Fitting a nanobody to a putative ester cyclase from Kribbella

This site on the Kribbella putative ester cyclase poses a problem of mixed chemistry. Methionine, isoleucine and aromatic side chains lie close to acids and amides, so a binder must cover greasy surface without stranding polar groups away from water. Here a nanobody is mutated against it. All structures and outcomes are computer predictions, not measurements.

Target: MDHETAEDFYRRYMERCNAHRFDELDEFVHQDVRINDEPAGLDQYAAGLRAMVAPFVDYRWQVLELLVDGDRLAARFNDTGVLRDGRKLETQEFAVYHLDDGKIAEVRGVWVKADTSVLNQLDDA

Starting nanobody: QVQLVESGGGLVQVGGSLRLSCVVSGSTINNAVLGWYRQAPGKRREMVADILMFDMTLYAGSVKGRFTISRDNAKKTSYLQMNNVKPEDTGVYYCRLASDSAYWGQGTQVTVSS

In silico complex, binder last:
């Protein structure tokens, strides 16, 4: 896959993720996708993304860099989220991907840091 | 059939430690979203700790720095290490596995005594 085709694929994939349309990832992700070297599958991958955004009123991945080498992609993100009480999370994420037949077959990800105080009891200020 | 079974609850003194375990059967927990929630009498169930995608961990502000969530994929087990416990940590603790639906354990009682 050439660089421009990989960039277009990844841009469309991230648009789908940022729309939180996780039941529509089969265009981009293999049914048998592996996560961090473990078997997982598309249903588990989609469920992970849903669970990640669930505490937030708004969660967004902003791609800061994309590197392409054939069927491998590496992305760096600035992730932002807004909780219902207005508190904000901002952190960086790295992910590397292996594409097989034009779809994500493997993903490995890591976080630089996360705000571990994201959720308190909802009924206090 | 997915089942989650908590254990390790009980009576613990203020300032003490307790480790909760959640054994999952009928599913792998590899790369799964796992959580621990708690409910005190008369209150709604609240999140305590989550392991999210790529092992991102989130904690309620009230437990940050005192509790640690972890997993052992080979044993299909999620753990909650509770250190320096306080009276407000008293409640029923539930483990959670998230997939296309949520699965919950039966809960284990933790009671912090002065």
């Amino acid at each position: 896959m050439d660089h421009e085709t990989a960039e277009d694929f990844y841009r469309r994939y991230m648009e789908r993720c940022n729309a939180h349309r996780f039941d529509e990832l089969d265009e981009f992700v293999h049914q048998d996708v592996r996560i961090n070297d473990e078997p997982a599958g598309l249903d588990q991958y989609a469920a992970g993304l849903r669970a990640m955004v669930a505490p937030f009123v708004d969660y967004r991945w902003q791609v800061l860099e994309l590197l392409v080498d054939g069927d491998r992609l590496a992305a760096r993100f600035n992730d932002t989220g807004v909780l219902r009480d207005g508190r904000k999370l901002e952190t960086q994420e790295f992910a590397v991907y292996h594409l097989d037949d034009g779809k994500i077959a493997e993903v490995r990800g890591v976080w630089v840091k996360a705000d571990t105080s994201v959720l308190n009891q909802l009924d206090d200020a | 059939q997915v089942q989650l079974v908590e254990s390790g609850g009980g009576l613990v003194q203020v300032g003490g430690s307790l480790r909760l375990s959640c054994v999952v059967s009928g599913s792998t927990i590899n790369n799964a979203v796992l959580g621990w929630y708690r409910q005190a009498p008369g209150k709604r169930r609240e999140m305590v700790a989550d392991i999210l995608m790529f092992d991102m961990t989130l904690y309620a502000g009230s437990v940050k720095g005192r509790f640690t969530i972890s997993r052992d994929n080979a044993k299909k087990t999620s753990y909650l290490q509770m250190n320096n416990v306080k009276p407000e940590d008293t409640g029923v603790y539930y483990c959670r596995l998230a997939s296309d639906s949520a699965y919950w354990g039966q809960g284990t009682q933790v009671t912090v005594s002065s």

Numbering runs sequentially along each chain, without an antibody scheme. Mutations are always in the binder, and each mutant is built on and compared with the running best, initially the starting nanobody.

1. Q: What does phenylalanine 54 to leucine do? This CDR2 ring rests against the target's Ile35, Glu93, Val107, Gly109 and Trp111. A: The mutation is predicted to destabilize the complex greatly, leaving no reliable pose. Leucine is greasy too, but probably cannot fill the space a flat ring occupies.

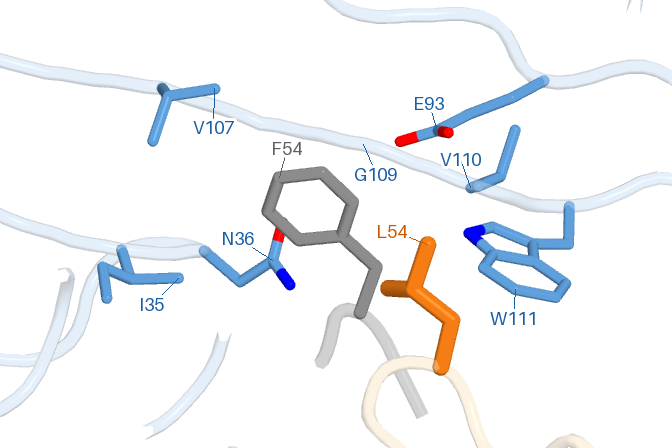
Phenylalanine 54 to leucine near target Ile35, Gly109 and Trp111, with the old side chain gray, the new one orange and target residues blue. These views use one predicted model apiece and draw its polar contacts as dashes; a bond that most other predictions lack is treated as absent in the text.

2. Q: What if phenylalanine 54 to leucine comes with alanine 32 to lysine? In CDR1, Ala32 only grazes the target's Gln44. A: The pair is predicted to destabilize the complex. The setback is smaller than with Leu54 alone, but the pose is again uncertain, so this is little evidence that lysine helps.

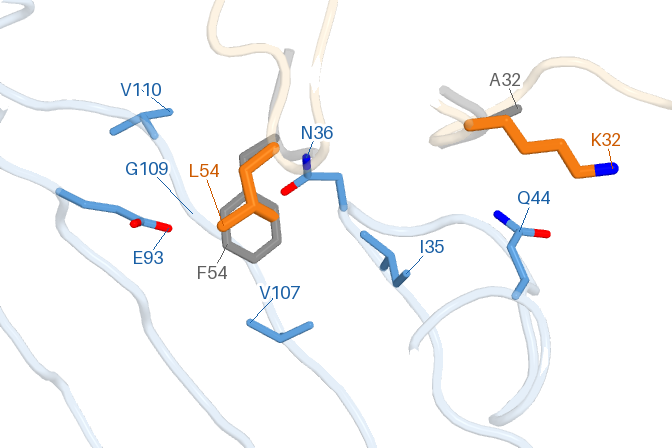
Phenylalanine 54 to leucine and alanine 32 to lysine, with target Ile35, Gln44 and Glu93.

3. Q: How do tyrosine 59 to threonine and serine 99 to asparagine fare? Tyr59 in CDR2 brushes target residues Thr116 to Leu119, and Ser99 in CDR3 brushes Ala47. A: A less stable complex is predicted. Both new residues make only glancing contacts, while the binder's Asn31 loses its hydrogen bond to the target's Ile35 backbone. That loss may contribute, but neither mutation can be singled out.

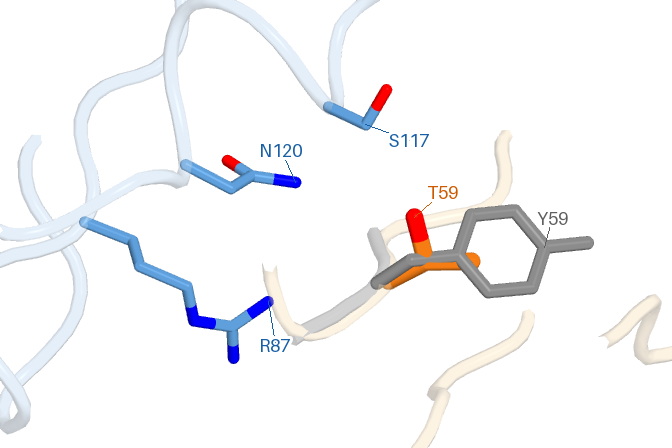
Tyrosine 59 to threonine near target Arg87, Ser117 and Asn120, with the old binder laid onto the new pose.

4. Q: What follows from asparagine 30 to leucine? This CDR1 residue hydrogen bonds to the target's Glu38 and, through its backbone, to Gln44. A: The mutation is predicted to destabilize the complex. Leu30 lies against Glu38 and Ala40 and keeps the backbone bond, but cannot bond to the acid. The pose shifts, adding some CDR2 contacts but breaking the Asn31 bond and separating binder Leu52 from target Met52. The losses seem to outweigh the gains.

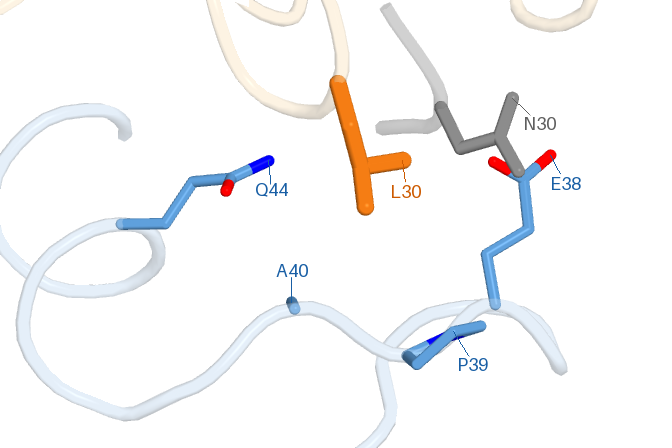
Asparagine 30 to leucine, with target Glu38, Ala40 and Gln44.

5. Q: What about its neighbor, asparagine 31 to aspartate? Asn31 sits against the target's Ile35, bonding to that residue's backbone and, through its own backbone, to Gln44. A: Strong destabilization is predicted, and no dependable pose emerges. Aspartate has nearly the same shape, so the likely trouble is a negative charge beside greasy Ile35 and near acidic Glu38.

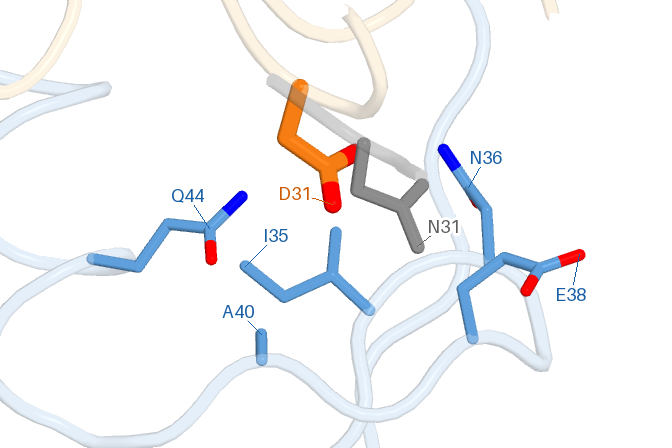
Asparagine 31 to aspartate, with target Ile35, Glu38 and Gln44.

6. Q: How does asparagine 31 to leucine perform alongside serine 99 to leucine? The old residues supply those same hydrogen bonds and a light touch on the target's Ala47. A: Together they are predicted to stabilize the complex greatly, and this mutant becomes the running best. Leu31 nestles against Ile35 and Gln44, and Leu99 covers Ala47. The pose shifts, bringing binder Phe54 to target Asn36 and binder Met56 to target Tyr59. Nonpolar burial apparently more than repays the hydrogen bonds lost at binder positions 30 and 31, though the leucines' separate shares are unknown.

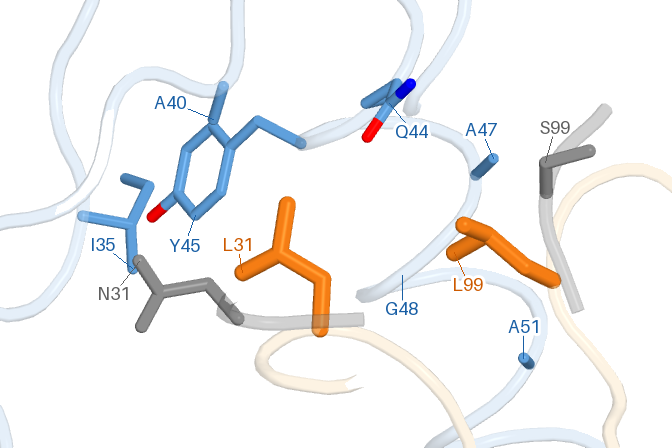
Asparagine 31 to leucine and serine 99 to leucine, with target Ile35, Gln44 and Ala47.

7. Q: What comes of valine 33 to methionine with aspartate 55 to tyrosine? Val33 in CDR1 meets the target's Ala51, while Asp55 in CDR2 skims Trp111. A: The complex is predicted to be far less stable, with no trustworthy pose. Both replacements are larger, so crowding is plausible, but there are no contacts to locate the problem.

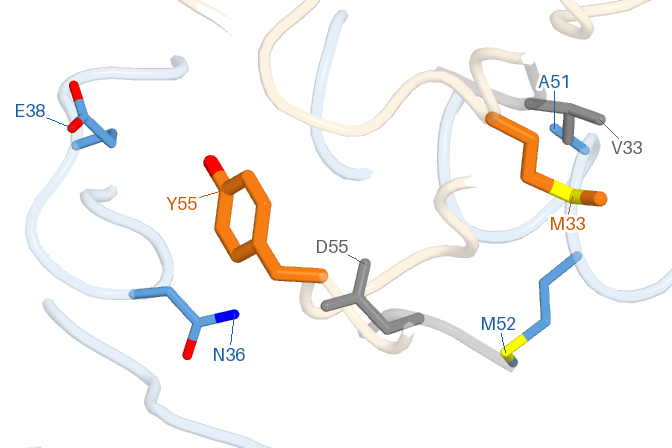
Valine 33 to methionine and aspartate 55 to tyrosine, with target Asn36, Glu38, Ala51 and Met52.

8. Q: What is the effect of leucine 52 to phenylalanine? This CDR2 leucine leans on the target's Met52. A: The mutation is predicted to stabilize the complex and joins the running best. The ring keeps Met52 and reaches Pro55 and Phe56, a nonpolar patch that probably suits its broad face. Binder Phe54 also gains target Val110 and binder Leu58 gains Leu83, while Met56 leaves the target's Tyr59.

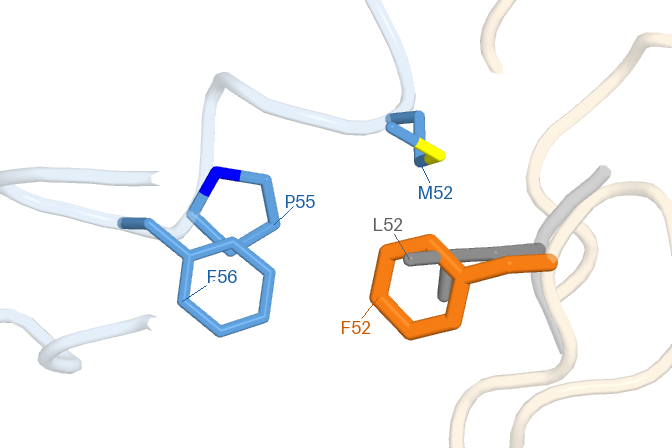
Leucine 52 to phenylalanine, with target Met52, Pro55 and Phe56.

9. Q: What happens with phenylalanine 52 to leucine plus threonine 57 to alanine? Phe52 spans that patch, and Thr57 in CDR2 lightly touches the target's Ala114 and Thr116. A: These mutations are predicted to destabilize the complex. Leu52 reaches only Met52, Ala57 scarcely meets Thr116, and the contacts with target Val110 and Leu83 disappear. Losing the ring could suffice to explain this.

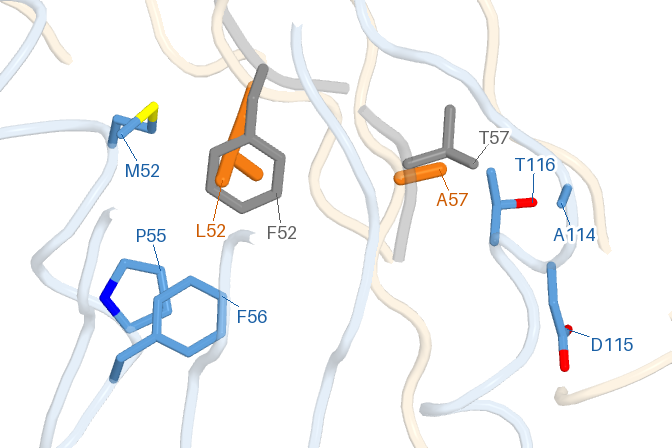
Phenylalanine 52 to leucine and threonine 57 to alanine, with target Met52, Pro55, Phe56 and Thr116.

10. Q: How do leucine 31 to tyrosine and leucine 58 to arginine turn out? Leu31 contacts the target's Ile35 and Gln44, and Leu58 in CDR2 contacts Leu83. A: The prediction is severe destabilization, without a credible pose. Tyrosine may be too bulky, and arginine puts a charge at a greasy contact. Either could be responsible.

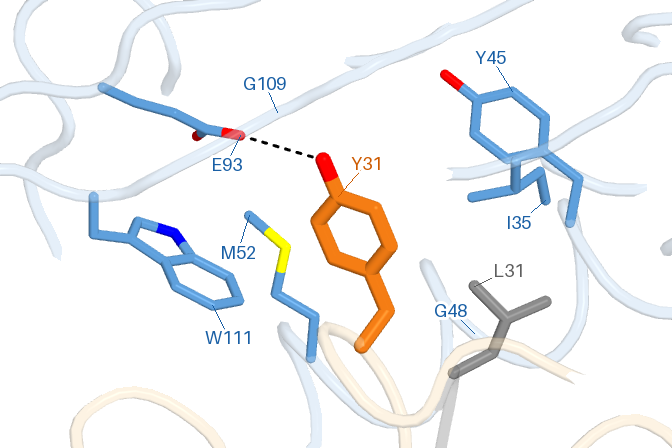
Leucine 31 to tyrosine, with target Ile35, Tyr45 and Trp111.

11. Q: And phenylalanine 52 to leucine with alanine 98 to serine? The ring covers target Met52, Pro55 and Phe56, while Ala98 in CDR3 grazes Ala51. A: This pair is predicted to destabilize the complex. Ser98 remains peripheral. Leu52 holds Met52 and Phe56 but misses Pro55, and the contacts with target Val110 and Leu83 vanish again, consistent with the ring helping to seat the whole loop.

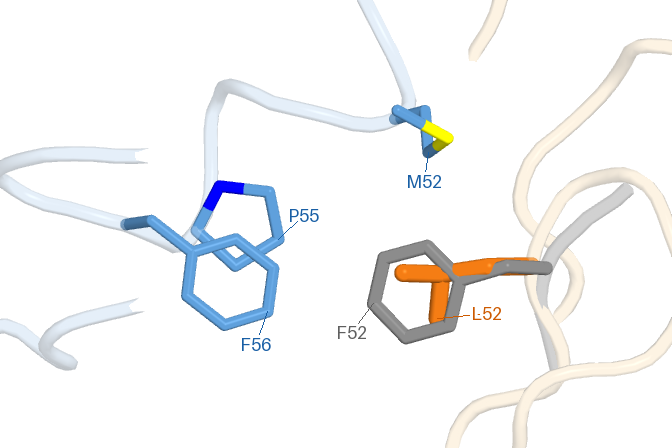
Phenylalanine 52 to leucine, with target Met52, Pro55 and Phe56.

12. Q: What does leucine 58 to lysine do alone? Leu58 rests on the target's Leu83. A: It is predicted to destabilize the complex sharply. The nanobody adopts a different pose, with Lys58 just brushing the target's Asp123 and Ala125. A charged tip is probably a poor substitute for leucine against leucine.

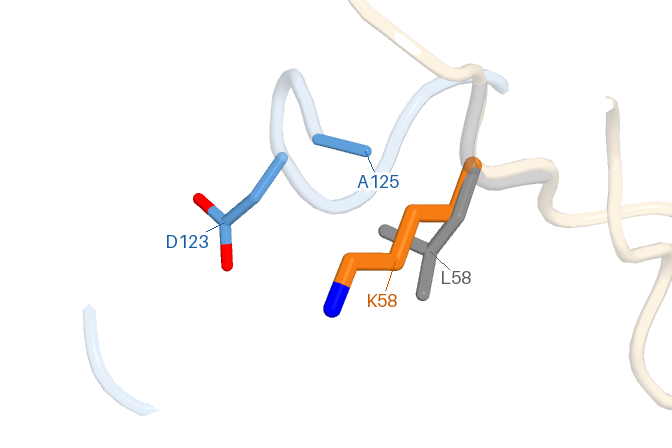
Leucine 58 to lysine near target Asp123 and Ala125, with the old binder laid onto the new pose.

13. Q: Where do asparagine 30 to phenylalanine and aspartate 100 to arginine lead? Asn30 now simply lies against the target's Glu38, and Asp100 in CDR3 skims Ala47. A: The pair is predicted to stabilize the complex and is carried into the running best. Phe30 spreads over Glu38, Ala40 and Gln44, and Arg100 forms a salt bridge with the target's Asp43. Unlike the earlier Leu30, this ring displaces no hydrogen bond to Glu38. Wider coverage and complementary charge may both help, but neither is tested alone.

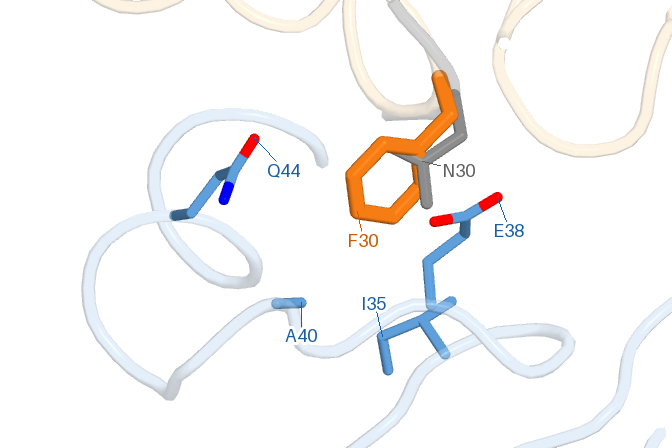
Asparagine 30 to phenylalanine, with target Glu38, Ala40 and Gln44.

14. Q: What results from leucine 58 to glycine with leucine 99 to proline? These leucines cover the target's Leu83 and Ala47, respectively. A: A large loss of stability is predicted. Gly58 hardly touches the target, and Pro99 makes no lasting contact. The pose shifts: binder Phe52 trades target Phe56 for Leu119, and binder Met53 gains Tyr45 but loses its backbone hydrogen bond to Trp111. Lost packing and altered loop geometry may both matter.

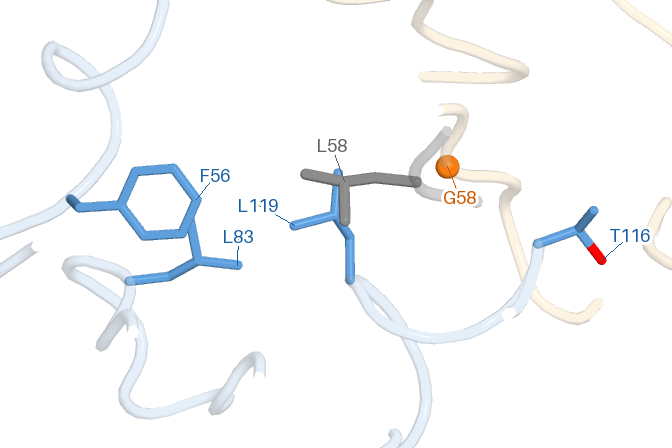
Leucine 58 to glycine, with target Phe56, Leu83, Thr116 and Leu119.

15. Q: What about methionine 53 to isoleucine? This CDR2 residue lies along the target's Gly48, Leu49 and Met52, with its backbone bonded to Trp111. A: The swap is predicted to destabilize the complex. Ile53 retains only Met52, and the hydrogen bond is gone. A shorter, branched side chain probably cannot follow the helix as flexible methionine does.

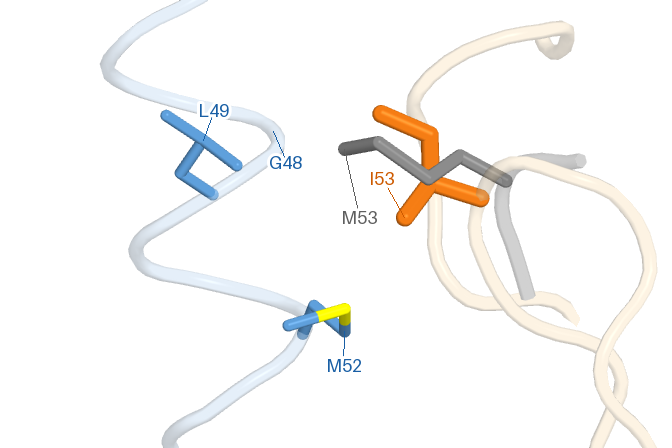
Methionine 53 to isoleucine, with target Gly48, Leu49 and Met52.

16. Q: How do phenylalanine 30 to tyrosine and leucine 31 to glutamate fare? Phe30 covers the target's Glu38, Ala40 and Gln44, and Leu31 touches Ile35 and Gln44. A: They are predicted to destabilize the complex greatly. Tyr30 loses Gln44, while Glu31 hydrogen bonds to Gln44 but abandons Ile35. Binder Arg100 gains target Ala47, but Met53 loses its bond to Trp111. The earlier Asp31 result makes the acid the likelier cause, though tyrosine may contribute.

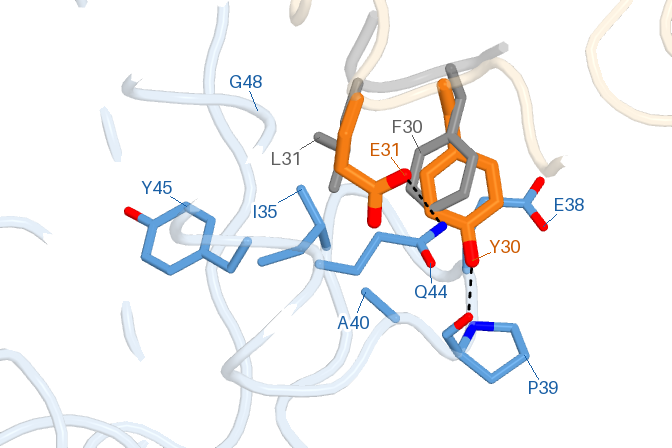
Phenylalanine 30 to tyrosine and leucine 31 to glutamate, with target Ile35, Glu38, Ala40 and Gln44.

The best design overall is mutant 13, carrying Phe30, Leu31, Phe52, Leu99 and Arg100. It is predicted to form a far more stable complex than the starting nanobody, with a confidently modelled interface.

Final nanobody: QVQLVESGGGLVQVGGSLRLSCVVSGSTIFLAVLGWYRQAPGKRREMVADIFMFDMTLYAGSVKGRFTISRDNAKKTSYLQMNNVKPEDTGVYYCRLALRSAYWGQGTQVTVSS

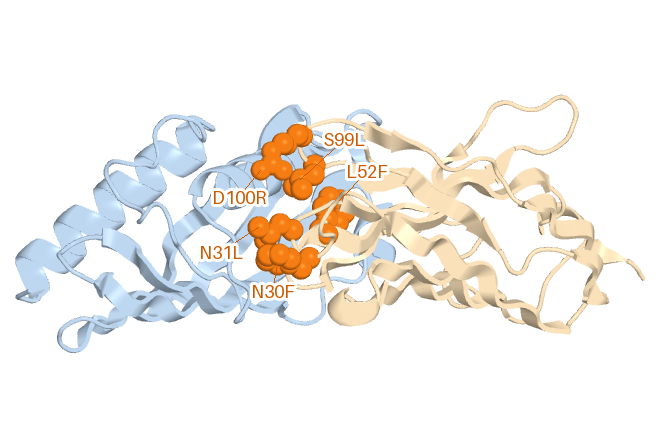
The final complex, with the target pale blue, the binder pale orange and side chains that differ from the start as orange spheres.

What does this target want? The predictions favor a largely nonpolar CDR2: phenylalanine at 54 against the target's Ile35 and Trp111, phenylalanine at 52 over Met52, Pro55 and Phe56, flexible methionine at 53 along the helix, and leucine at 58 on Leu83. Binder Val33 and Met56 add packing on target Ala51 and on Leu89 and Trp111, respectively.

Around that core, and on evidence from paired mutations, they favor leucines at 31 and 99 to cover target Ile35 and Ala47, phenylalanine at 30 across Glu38, Ala40 and Gln44, and a positive charge at 100 facing Asp43. They disfavor acids at 31, positive charge at 58, a branched side chain at 53, and shrinking the ring at 52 or 54 to leucine.